# Pairing a Minibinder with AP Complex Subunit Sigma

How does a small protein grip a surface that is part backbone, part grease and part charge? This site on AP complex subunit sigma offers a strand edge with hydrogen bonds to satisfy, a helical face of aromatic rings, and scattered basic side chains.

The target sequence: MGIKFLLLVSRQGKIRLTKWFTSDWGIKEKTKIVRDVSQMVLARKAKMCNVLEFKDFKVVYRRYASLFFVVGTDVNENELLTLEVIHRYVEILDKWFMNVCELDIIFNFQQAYTIIGKLIAYNRMFQF

The starting minibinder, 64 residues long: RDFTPKELQGIREYIRSVEKETGELPDQIEFDADATAYVTIGDNIYIFYVDSNGELRLKIVPKN

Predicted structure:
Amino acid sequence: MGIKFLLLVSRQGKIRLTKWFTSDWGIKEKTKIVRDVSQMVLARKAKMCNVLEFKDFKVVYRRYASLFFVVGTDVNENELLTLEVIHRYVEILDKWFMNVCELDIIFNFQQAYTIIGKLIAYNRMFQF
Amino acid sequence: RDFTPKELQGIREYIRSVEKETGELPDQIEFDADATAYVTIGDNIYIFYVDSNGELRLKIVPKN
Repeated sequence: MGIKFLLLVSRQGKIRLTKWFTSDWGIKEKTKIVRDVSQMVLARKAKMCNVLEFKDFKVVYRRYASLFFVVGTDVNENELLTLEVIHRYVEILDKWFMNVCELDIIFNFQQAYTIIGKLIAYNRMFQF
Repeated sequence: RDFTPKELQGIREYIRSVEKETGELPDQIEFDADATAYVTIGDNIYIFYVDSNGELRLKIVPKN
């Protein structure tokens, strides 16, 4: 599984949660990635495809409730598998928090952090 | 590596203590790949990390 990062971004553009799964980028590059990715996701119209291609990575995202769930992957990663990971993540969070909002994520970051880590570990078991 | 559940609980407890003292809530949280977290609260960034002895540590820097 080539997932590189997770971003949870409000509809207003506020970054609420960032998780890096790779050490490939320095601090300056990470800052630019977050800014560029969030800006592009927020500018997308609702009927546009949920996949964005950047030079060094691919972005797959889904809007749910007040948040965009944004995942960066290796350029060659299967976006359908990534969408499934996002779908599962959203389902699990929804069961815990019912209509998950920005405050739920911040106050319960332990659960948000643990769940995505387990989902990625689970998917790595299927990715020989 | 990811934070352990005990490390995450320590971070949560500290953030709650900051809220009790200042009345301010976290604005955003960033987790790096190596058991490091950057939590923005008010005008400060609280940097949580695990040292070479395996102990959770904290450094506080200005947001700007």

Every structure here, and every gain, loss or tie in binding, is a computational estimate rather than a measurement. Each trial is compared with its parent, the best design so far.

## 1. Ile29Thr

Is binding tighter or looser after Ile29Thr? Neither, really, in the prediction. Ile29, on the binder's first strand, pairs with the backbone of target Arg16 and Thr18 and rests against target Leu17 and Phe109. Threonine keeps the pairing, loses Leu17 and adds a hydrogen bond to the Arg16 backbone, which may compensate. Isoleucine stays.

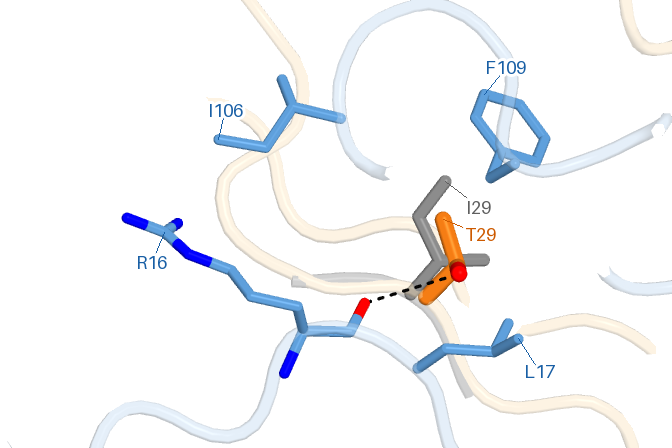
Ile29Thr, with the old side chain gray, the new one orange, and target Arg16, Leu17, Ile106 and Phe109 blue. In every panel, a dashed line is a polar contact in that particular model; only those that persist from model to model count as bonds in the text.

## 2. Phe31Met

Is Phe31Met an upgrade over the parent? No, it is a predicted downgrade. Further along the same strand, Phe31 nestles among target Leu17, Lys19, Phe109 and Tyr113. Methionine preserves the backbone pairing but keeps only Tyr113 from that group, and binder Phe3 loses its own hold on that tyrosine. A flexible chain probably fills this space less well than a broad ring.

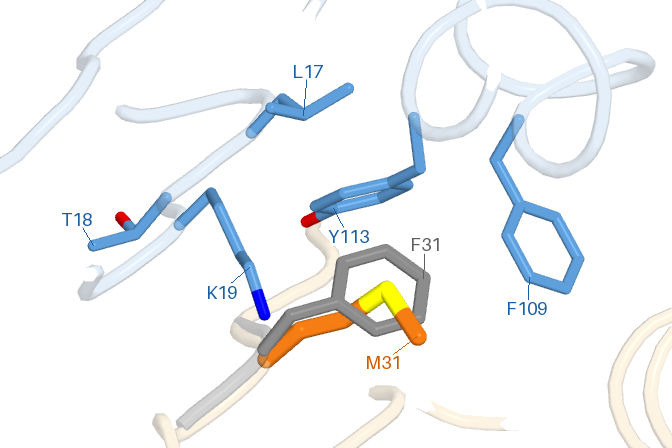
Phe31Met among target Leu17, Thr18, Lys19, Phe109 and Tyr113.

## 3. Gln28Phe

Would binding suffer with Gln28Phe? Yes, modelled binding suffers. Gln28, also on the first strand, lies against target Arg16, and phenylalanine additionally reaches target Ile15 and Thr18. However, binder Phe31 loses target Leu17, and binder Gln9 its hydrogen bond to target Gln110. The extra local contact brings no net benefit.

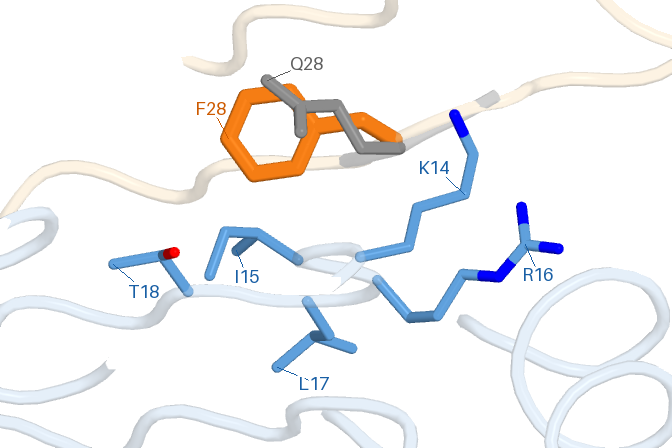
Gln28Phe beside target Ile15, Arg16 and Thr18.

## 4. Gln28Arg

Does Gln28Arg tighten or loosen binding? Neither, by the computed result. Arginine shifts the side-chain contact from target Arg16 to target Ile15. Its positive charge seems tolerated despite the basic neighbours, perhaps because a long, flexible chain can turn its tip toward water. The parent keeps glutamine.

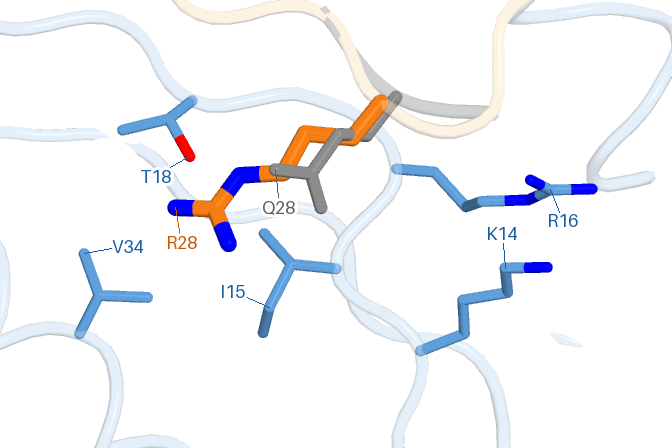
Gln28Arg with target Lys14, Ile15, Arg16, Thr18 and Val34.

## 5. Asp2Glu

Does Asp2Glu improve on the parent? Yes, it is a predicted upgrade. In the binder's opening loop, Asp2 forms a salt bridge with target Lys19 and leans on target Tyr113. Glutamate retains the bridge and hydrogen-bonds to the tyrosine, so its extra methylene plausibly lets the carboxylate serve both partners. Binder Arg12 also gains a hydrogen bond to the backbone of target Phe107. Glu2 is carried forward.

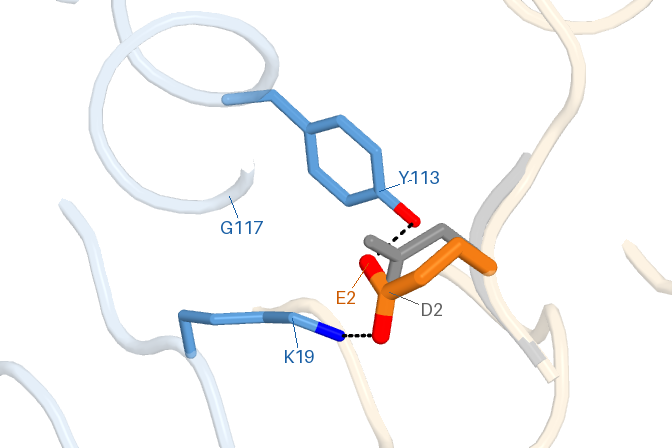
Asp2Glu near target Lys19, Tyr113 and Gly117.

## 6. Gln28Tyr

If Gln28Tyr is made, does binding suffer? No, it is expected to hold steady. In this parent, Gln28 hydrogen-bonds to target Lys14 as well as touching target Arg16. Tyrosine spreads along target Ile15 through Thr18 and bonds to Thr18 instead. Its hydroxyl may explain why it is tolerated where phenylalanine is not, although the parents differ. Glutamine remains.

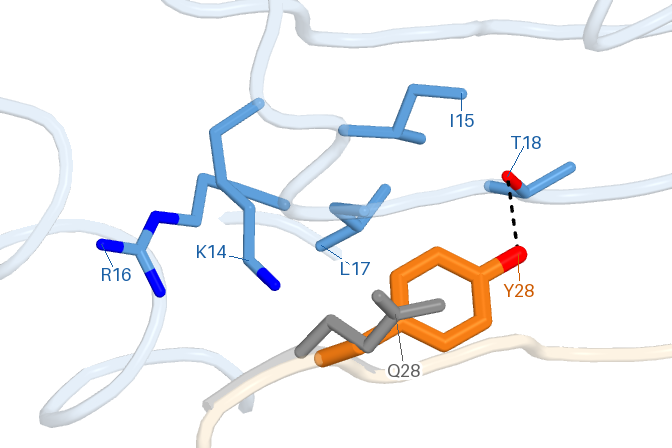
Gln28Tyr along target Lys14 through Thr18.

## 7. Gln28Asp

Tighter or looser after Gln28Asp? Much looser, the prediction says. The shorter side chain still touches target Arg16 but gives up the hydrogen bond to target Lys14. An acid might seem ideal beside these bases, and the contacts do not explain so large a drop. Crowding of negative charge beside binder Asp27 and Glu30 is one possibility.

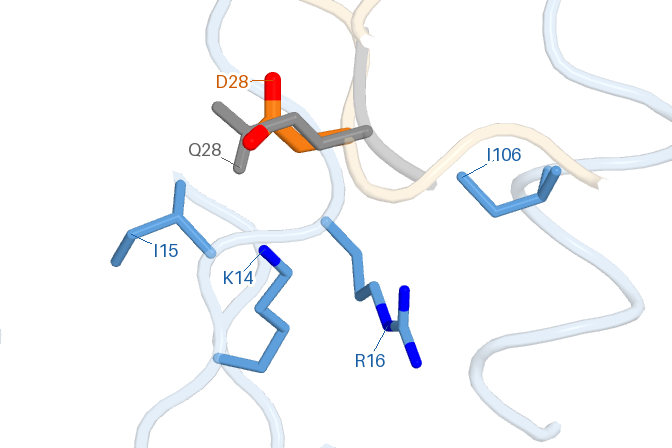
Gln28Asp with target Lys14, Ile15, Arg16 and Ile106.

## 8. Asp32Glu

Is Asp32Glu a step up for binding? No, it is modelled as a sideways move. In the loop after the binder's first strand, either acid makes a salt bridge with target Lys30 and a backbone hydrogen bond to target Lys19. The flexible Lys30 can presumably meet either length. Asp32 stays.

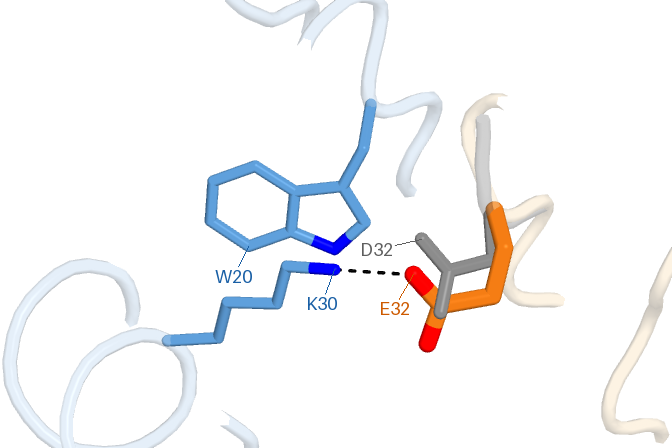
Asp32Glu beside target Trp20 and Lys30.

## 9. Gln28Ile

Would Gln28Ile hurt binding? Yes, it is predicted to. Isoleucine cannot reproduce glutamine's hydrogen bond to target Lys14, and it only grazes target Ile15 and Arg16. Branched side chains generally suit strands, but this one seems to offer neither the reach nor the polarity useful here.

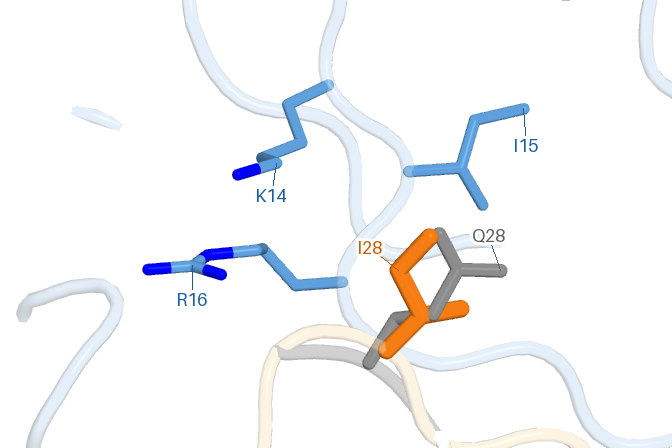
Gln28Ile near target Lys14, Ile15 and Arg16.

## 10. Ala33Leu

Is the grip tighter or looser with Ala33Leu? Computed binding is about the same. From its binder loop, Ala33 touches target Phe21 and Thr22, and leucine extends this to target Ser23. Meanwhile binder Gln28 loses its bond to target Lys14, possibly offsetting the added surface. The parent is unchanged.

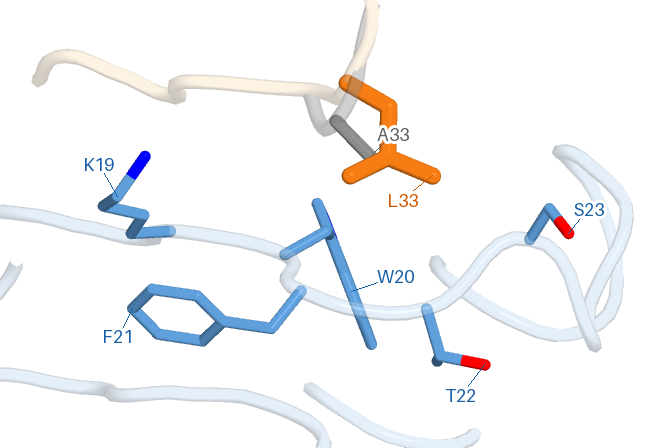
Ala33Leu alongside target Lys19 through Ser23.

## 11. Ile11Tyr

Is Ile11Tyr an upgrade? No, the prediction is a downgrade. Ile11, in the binder's first helix, presses against target Phe109, whereas tyrosine finds no lasting contact with the target. Neighbouring Arg12 also loses target Phe109 and its bond to the target Phe107 backbone. The long, rigid ring probably cannot fit where isoleucine does.

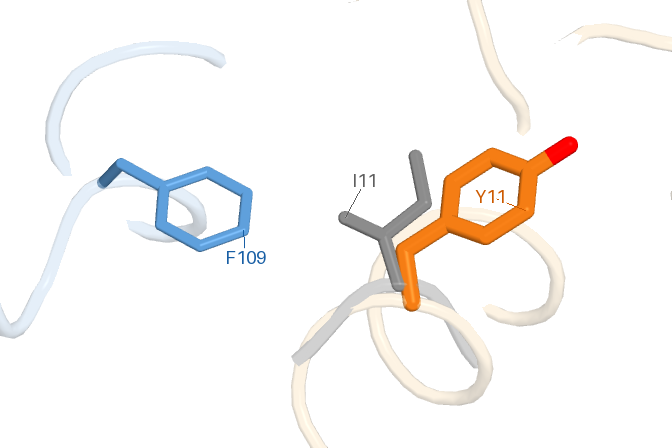
Ile11Tyr with target Phe109.

## 12. Arg12Gln and Asp32Pro

Would binding suffer from Arg12Gln together with Asp32Pro? Yes, modelled binding suffers badly. In the helix, Gln12 retains arginine's contacts with target Phe107 and Phe109 but loses target Gln110. In the loop, proline, which has neither a charge nor a backbone NH, drops the bond to target Lys19 and trades the salt bridge with target Lys30 for a backbone hydrogen bond. Either substitution, or both, could be responsible.

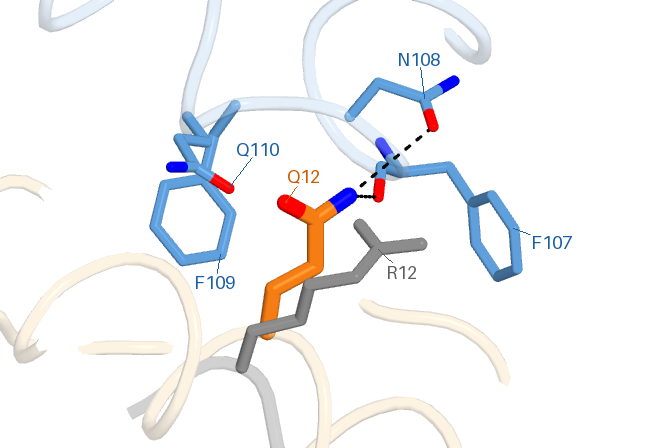
Arg12Gln beside target Phe107, Asn108, Phe109 and Gln110.

## 13. Phe3Gln and Leu8Gln

Tighter or looser after Phe3Gln and Leu8Gln? Far looser, by prediction. In the parent, loop residue Phe3 and helix residue Leu8 both cover target Tyr113, with Leu8 also meeting target Gln110. The variant cannot be placed reliably on the target, so its contacts are unknown. Polar amides likely disrupt this hydrophobic cluster, though their separate effects cannot be distinguished.

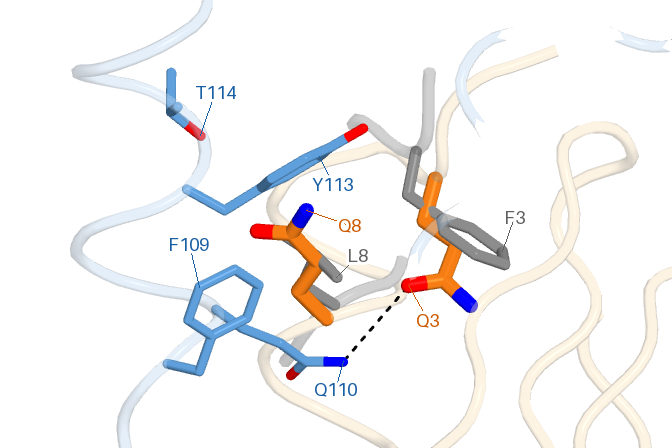
Phe3Gln and Leu8Gln with target Phe109, Gln110, Tyr113 and Thr114.

## 14. Ala33Tyr and Val39Ile

Do Ala33Tyr and Val39Ile improve on the parent? Yes, together they are a computed upgrade. Tyrosine keeps alanine's contacts with target Phe21 and Thr22 and adds Ser23. On the binder's second strand, Ile39 just brushes target Phe109, where valine has no consistent contact. Binder Ile29 and Phe31 also regain target Leu17. Fuller packing is a plausible cause, but neither substitution can claim the credit alone. Both are carried forward.

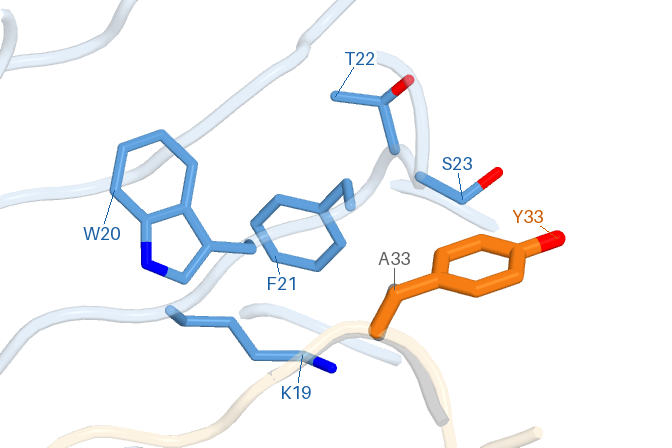
Ala33Tyr alongside target Lys19 through Ser23.

## 15. Glu19Ile and Tyr33Phe

If Glu19Ile and Tyr33Phe are made, does binding suffer? No, it is predicted to hold steady. In the binder's helix, Ile19 settles against target Phe107, which glutamate only skims. Phe33 covers target Phe21, Thr22 and Ser23 as tyrosine does. However, binder Asp27 and Ile29 lose backbone hydrogen bonds with target Arg16, so gains and losses may cancel. Neither substitution is kept.

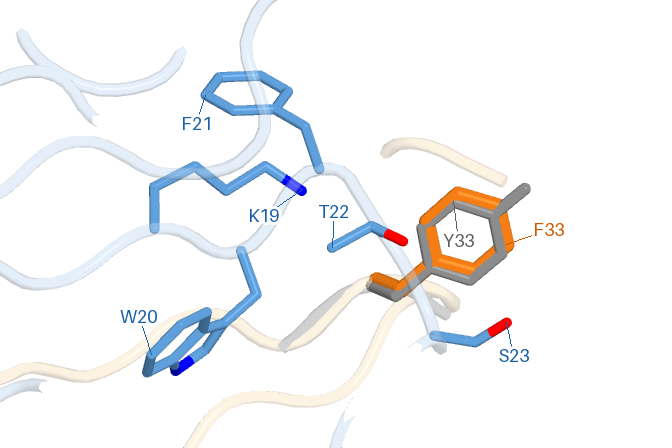
Tyr33Phe alongside target Lys19 through Ser23.

## 16. Ala37Val

Does Ala37Val make binding tighter or looser? Tighter, as modelled. Neither residue at this second-strand position holds a contact with the target, but nearby binder Ile39 now sits against target Phe109. The effect is presumably indirect: valine favors strands and may steady the binder's own packing. Val37 joins the parent.

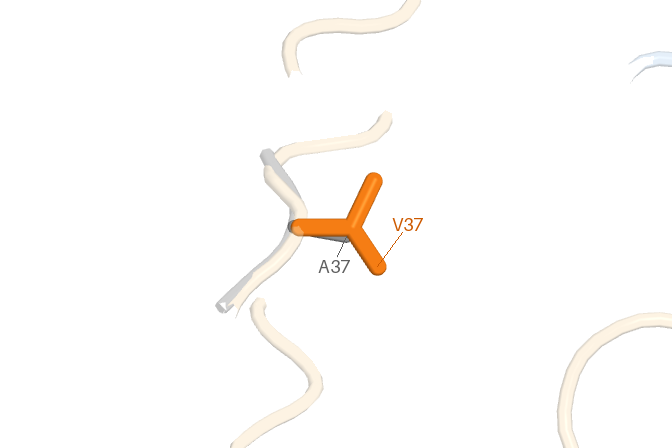
Ala37Val, with no target residue near enough to draw.

## 17. Glu2Arg

Is Glu2Arg an upgrade over the parent? No, it is a predicted downgrade. The salt bridge with target Lys19 and the hydrogen bond to target Tyr113 both vanish, leaving only glancing contact with target Tyr113, Gly117 and Lys118. A positive charge is probably unwelcome near these lysines. Glu2 stays.

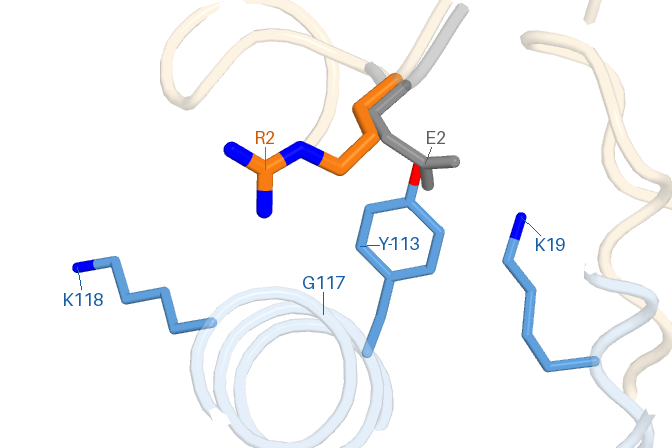
Glu2Arg near target Lys19, Tyr113, Gly117 and Lys118.

## What does this target want?

The best design overall carries Asp2Glu, Ala33Tyr, Ala37Val and Val39Ile. It is predicted to bind far better than the start, with a confidently modelled interface.

Its sequence: REFTPKELQGIREYIRSVEKETGELPDQIEFDYDATVYITIGDNIYIFYVDSNGELRLKIVPKN

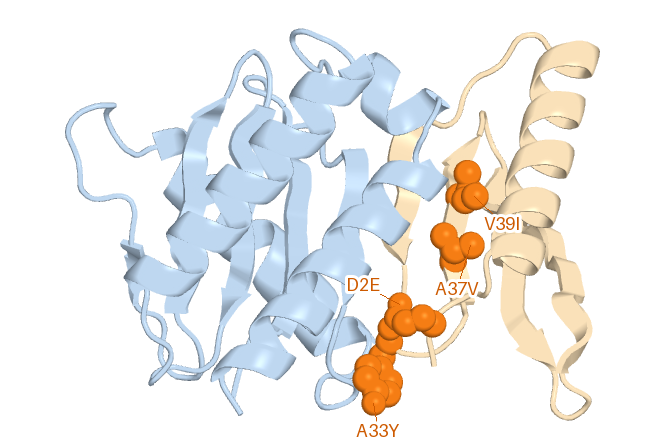
The final complex, with the target pale blue, the binder pale orange and side chains that differ from the start as orange spheres.

The predictions favor a binder strand that pairs, through positions 29 and 31, with the backbone of target Arg16, Thr18 and Trp20. They also favor hydrophobic cover for target Phe109 and Tyr113, supplied by rings at binder positions 3 and 31 and aliphatic side chains at 8, 11, 15 and 39. Around this core, binder acids at 2, 27 and 32 meet the target's bases, with glutamate preferred at 2 and either acid accepted at 32. An aromatic residue at 33 alongside isoleucine at 39 fares well, as does valine behind the interface at 37.

At binder position 28, the predictions accept glutamine, arginine or tyrosine, all long and polar-tipped, and argue against phenylalanine, isoleucine and especially aspartate. They also discourage arginine at 2, tyrosine at 11 and methionine at 31, and strongly disfavor glutamines at both 3 and 8, or glutamine at 12 combined with proline at 32.